Side-chain edits in a minibinder for a ClbS/DfsB family protein

The target is a ClbS/DfsB family four-helix bundle protein from Actinomycetes.

Target sequence: MKAMARPRTKAELLDAASAQYRKLEQLVASMGAPMQEATFSFTGDRKHVEPHWRRDRDLRDVLAHLHSWQRMLVDWVSANRAGSPRPFLPDGYHWRTTPALNQRIWAEYQDMSLERVSAMLAESHADVLALIEGFSDEELFTKAYFSWTGTTSLGSYCVSATSSHYDWALKKLRVHMAMA

Starting binder sequence: MRRLSRPLTEAEAAAIQRAIDANGPFFDLPPNVVKILEGFSEEEVEEIAFAHDSGRGEMFLPR

All structures and changes in binding described here come from computation, not experiment.

1. What does F50R do to the starting binder, the first baseline? Predicted binding is weaker. Phe50, in binder helix 3, lies against target Trp95, Thr152, Ser156 and Tyr157, whereas the arginine design has no reliable pose. This partly aromatic patch probably disfavors a charge.

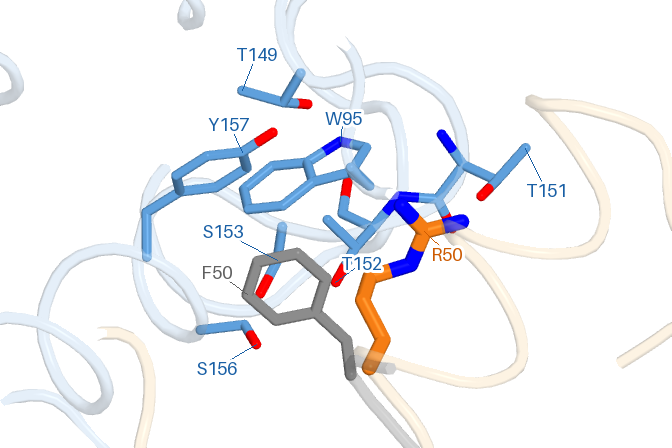
F50R overlaid on the baseline pose, with the old side chain gray, the new one orange, and target residues including Trp95 and Tyr157 blue. Throughout, dashed lines are the polar contacts of just the one model drawn; the text goes by what most predictions agree on, which may be fewer bonds.

2. How does the loop edit F27D fare? Predicted affinity holds about level, and the baseline stays. Phe27 hydrogen-bonds through its backbone to target Thr98; Asp27 instead meets target His52 and Asn102 and forms a salt bridge with Arg55. The pose shifts and binder Pro25 leaves target Ser160, Ser164 and His165, perhaps canceling the gains.

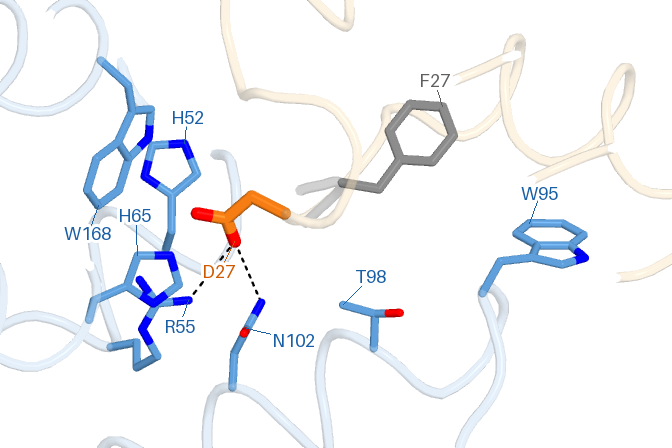
F27D with target His52, Arg55, Thr98 and Asn102.

3. What follows from N23S+F26T? The design underperforms in silico and cannot be placed confidently. In the baseline, binder Asn23 hydrogen-bonds to target His52, while the loop's Phe26 nestles among target Trp69, Phe88, Trp95 and His165. Shrinking either side chain could be responsible.

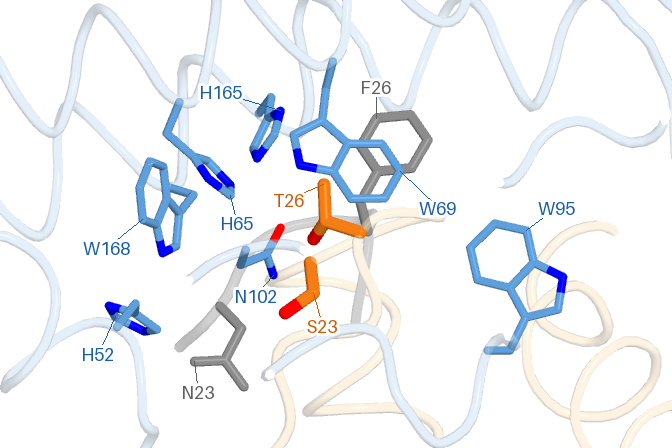
N23S+F26T with target His52, Trp69, Trp95 and His165.

4. Does V45I, in helix 3, make a difference? Predicted affinity rises, and this becomes the baseline. Valine contacts target Trp95, while isoleucine reaches Arg96 too, and binder Glu42 gains a hydrogen bond to the target Trp95 backbone. The extra carbon may improve the fit.

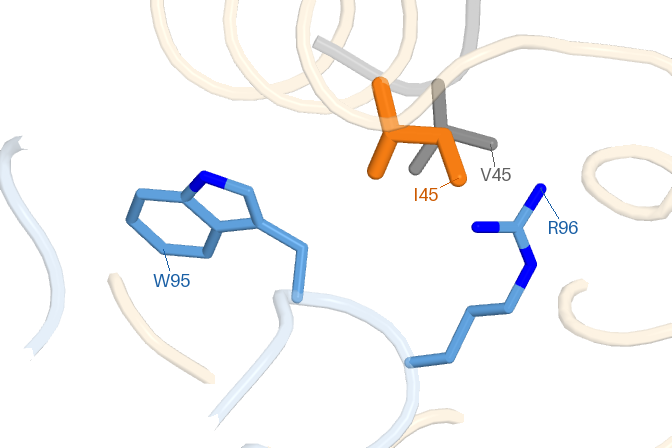
V45I with target Trp95 and Arg96.

5. What about D28E+D53G? Predicted binding is much weaker, with no dependable pose. The binder loop's Asp28 rests on target Pro51 and Pro99, and Asp53, in helix 3, hydrogen-bonds to target Ser160 and Ser164. A longer acid may fit poorly and glycine may loosen the helix, but this design cannot separate the two.

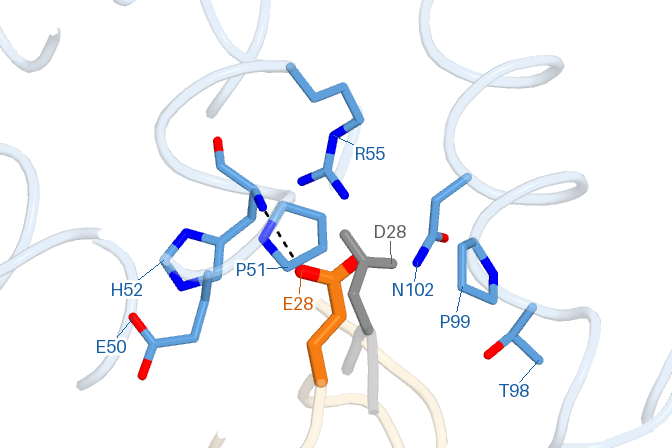
D28E with target Pro51, His52 and Pro99.

6. How does L37V+F40W compare? It underperforms badly in silico, leaving its placement uncertain. Leu37, in binder helix 2, only grazes target Arg96, to which the loop's Phe40 bonds through its backbone. Such sparse contacts do not explain the loss.

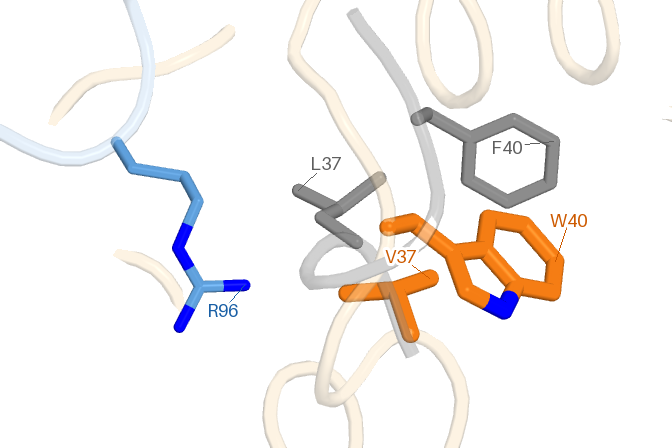
L37V+F40W with target Arg96.

7. What happens with F50I+D53A? Predicted binding is much stronger, and both edits enter the baseline. Ile50 keeps target Ser156 and Tyr157 and trades Trp95 and Ser160 for Thr152. Ala53 packs against target Ser160, where aspartate hydrogen-bonded, and bonds through its backbone to Ser164. Binder Ala49 and Ser54 now reach target Trp95 and Val159, respectively. Smaller nonpolar side chains may seat helix 3 better, though neither edit can be credited alone.

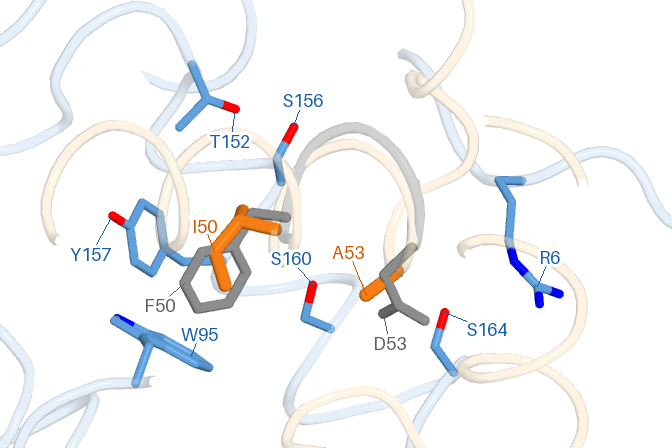
F50I+D53A with target Trp95, Tyr157, Ser160 and Ser164.

8. Where does G24M+R56K lead? Predicted affinity falls sharply, and no convincing pose emerges. The binder loop's Gly24 brushes target Trp168, while Arg56, in helix 4, sits against the like-charged target Arg8. Lysine preserves that charge, so crowding or lost flexibility at position 24 is a plausible but unproven cause.

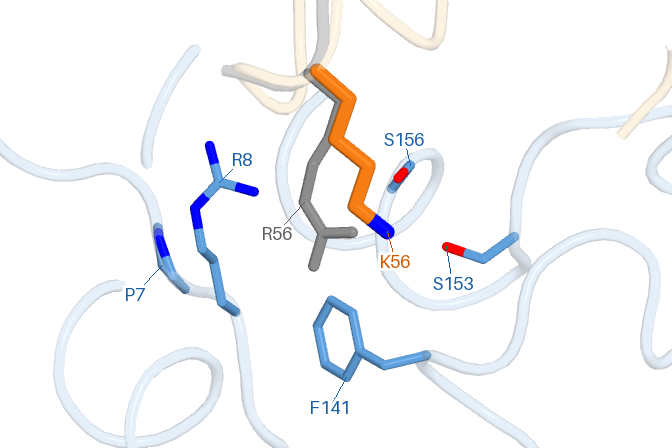
R56K overlaid on the baseline pose, with target Arg8 and Phe141.

9. What is the effect of E58A, in helix 4? It is predicted to be harmless, but is not carried forward. Glu58 forms a salt bridge with target Arg8, whereas alanine makes no lasting contact. That ion pair apparently adds little.

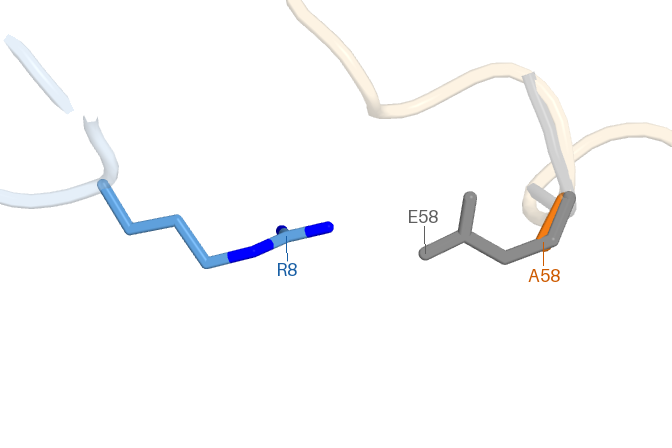
E58A with target Arg8.

10. How does the binder respond to G55D? Predicted binding is far weaker. This loop glycine bonds through its backbone to target Arg8; aspartate merely skims target Arg6. Binder Glu47 and Ala53 also lose hydrogen bonds to target Thr151 and Ser164, suggesting that glycine permits a turn that keeps helix 3 seated.

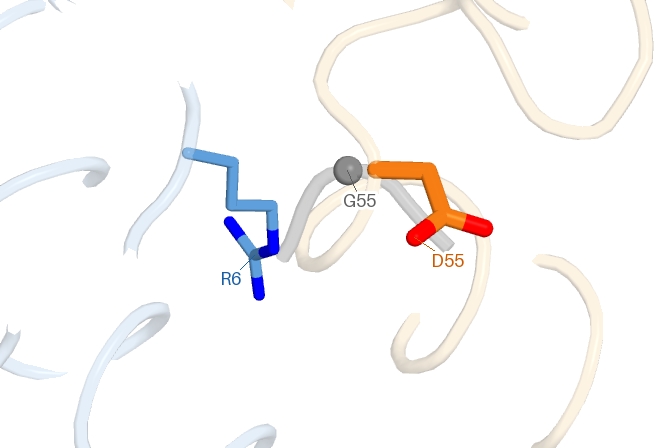
G55D with target Arg6.

11. What comes of L37E+M59W? The pair is predicted to be very harmful and yields no trustworthy pose. Binder Leu37 hardly reaches target Arg96, and Met59, in helix 4, leans on target Lys143. The new charge might disturb the binder's fold, or tryptophan might be too bulky.

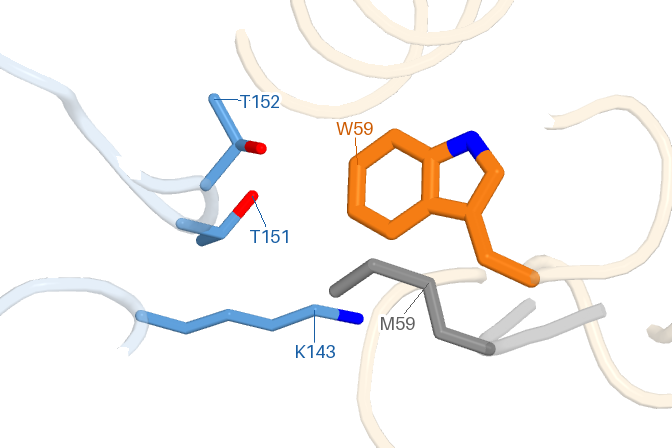
M59W with target Lys143 and Thr151.

12. What does D28E do alone? Predicted affinity falls steeply. Asp28 fits against target Pro51 and Pro99, pairs with Arg55, and hydrogen-bonds to Asn102 and the His52 backbone. Glutamate keeps the charge yet gives no reliable pose, so side-chain length seems critical. This edit could by itself account for design 5.

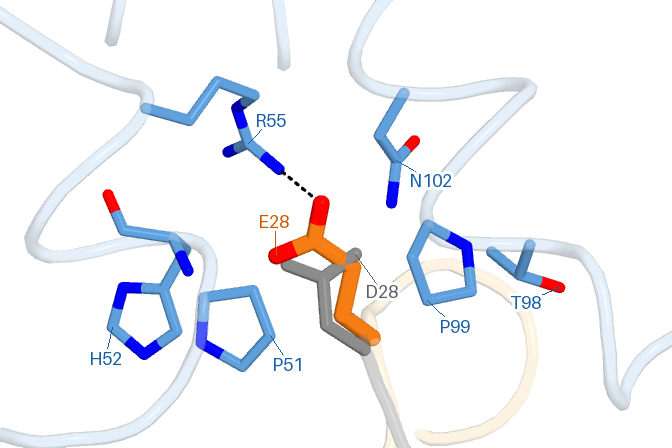
D28E with target His52, Arg55 and Asn102.

13. How does I50N+M59F turn out? It greatly underperforms in silico, with its position on the target unresolved. Binder Ile50 contacts target Thr152, Ser156 and Tyr157, and binder Met59 contacts target Lys143. A poor fit for polar asparagine would agree with design 1, although Phe59 may contribute.

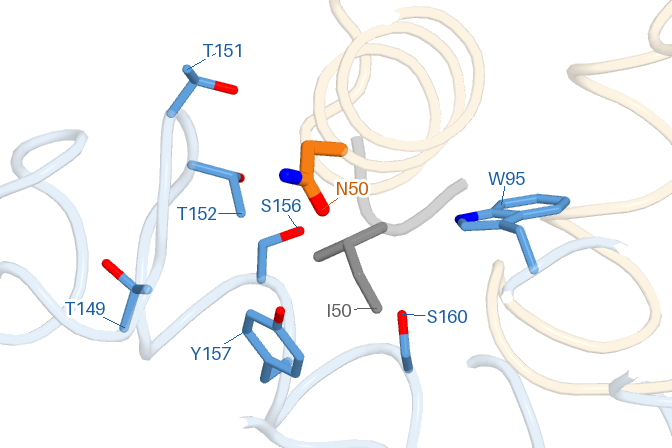
I50N with target Thr152, Ser156 and Tyr157.

14. What results from F27G+R56D? The design outperforms the baseline in silico and replaces it. Gly27 keeps the backbone hydrogen bond to target Thr98 without needing a ring. Where Arg56 sat beside target Arg8, Asp56 forms salt bridges with target Arg6 and Lys143. Matching this basic patch is a likely explanation, but neither edit is tested alone.

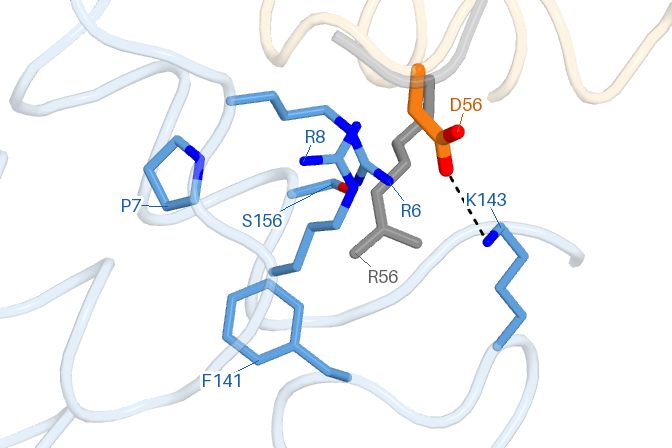
R56D with target Arg6, Arg8 and Lys143.

15. Does L29E+I45E change anything? Predicted binding is much weaker. Binder loop position 29 makes only glancing contact before and after. Glu45 gains a salt bridge with target Arg96 but gives up isoleucine's packing against Trp95, to which binder Glu42 and Glu46 also lose hydrogen bonds. The ion pair may be a poor exchange, though Glu29 could share the blame.

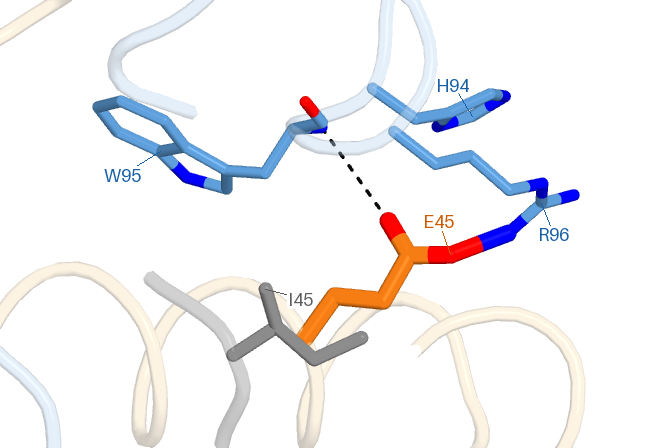
I45E with target His94, Trp95 and Arg96.

16. And I50K? It is predicted to be very harmful. Ile50 lies against target Trp95, Ser156 and Tyr157, while the lysine design cannot be positioned with confidence. As with arginine and asparagine, a polar group seems ill-suited to this patch.

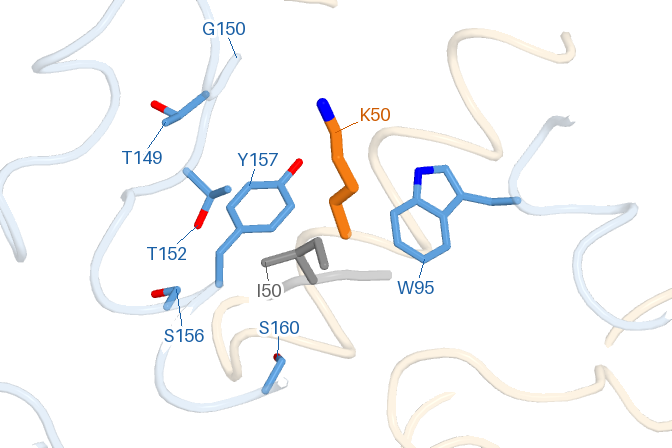
I50K with target Trp95, Ser156 and Tyr157.

17. How does F26N+I45V perform? Predicted affinity falls. Asn26 touches target Trp69 and Trp95 but lacks phenylalanine's contacts with Phe88, Ser160, Ala161 and His165, while Val45 only grazes target Trp95 and Arg96. Both edits may cost packing, and design 4 already favors isoleucine over valine.

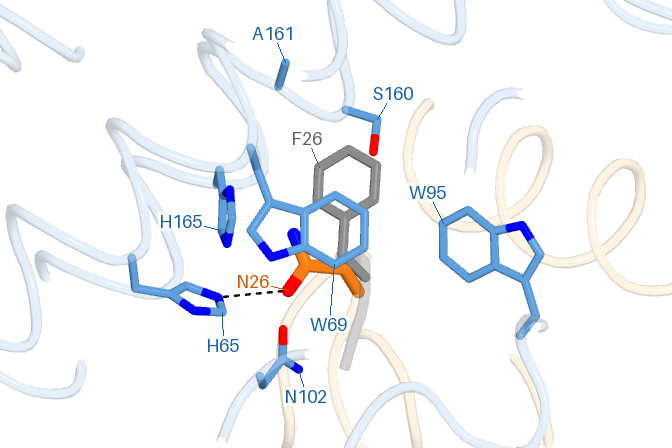
F26N with target Trp69, Trp95 and His165.

The best overall is design 14, which carries F27G+V45I+F50I+D53A+R56D. Its modelled interface is confident, and its predicted binding is much stronger than the starting binder's.

Final binder sequence: MRRLSRPLTEAEAAAIQRAIDANGPFGDLPPNVVKILEGFSEEEIEEIAIAHASGDGEMFLPR

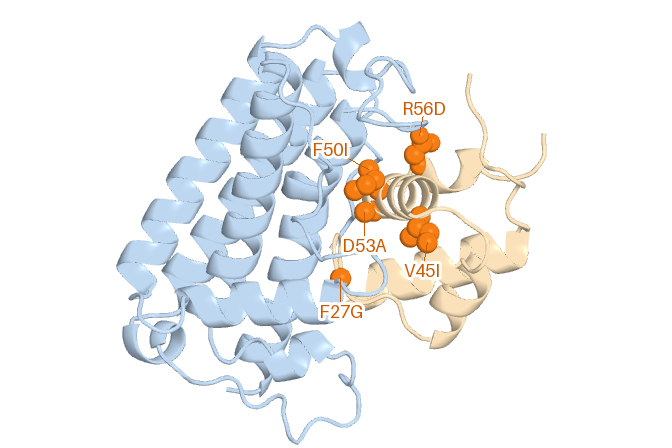
The whole final complex, with the target pale blue, the binder pale orange, and side chains that differ from the start as orange spheres.

The predictions favor a binder that grips this target with a loop and helix 3. In the loop, they favor aromatic Phe26 against target Trp69, Phe88 and His165, and the short acid Asp28 beside target Pro51 and Pro99; position 27 needs no large side chain. In helix 3, they favor nonpolar Ile45 and Ile50 around target Trp95 and Tyr157, together with small Ala53, while binder Glu42, Glu46 and Glu47 supply hydrogen bonds. Beyond that helix, they favor glycine at 55 and probably an acid at 56, facing target Arg6 and Lys143. They argue against charged or polar side chains at binder position 50, lengthening Asp28 and putting aspartate at 55. Less certainly, since the evidence comes from paired edits, they also disfavor a small polar residue at 26 and an acid at 45.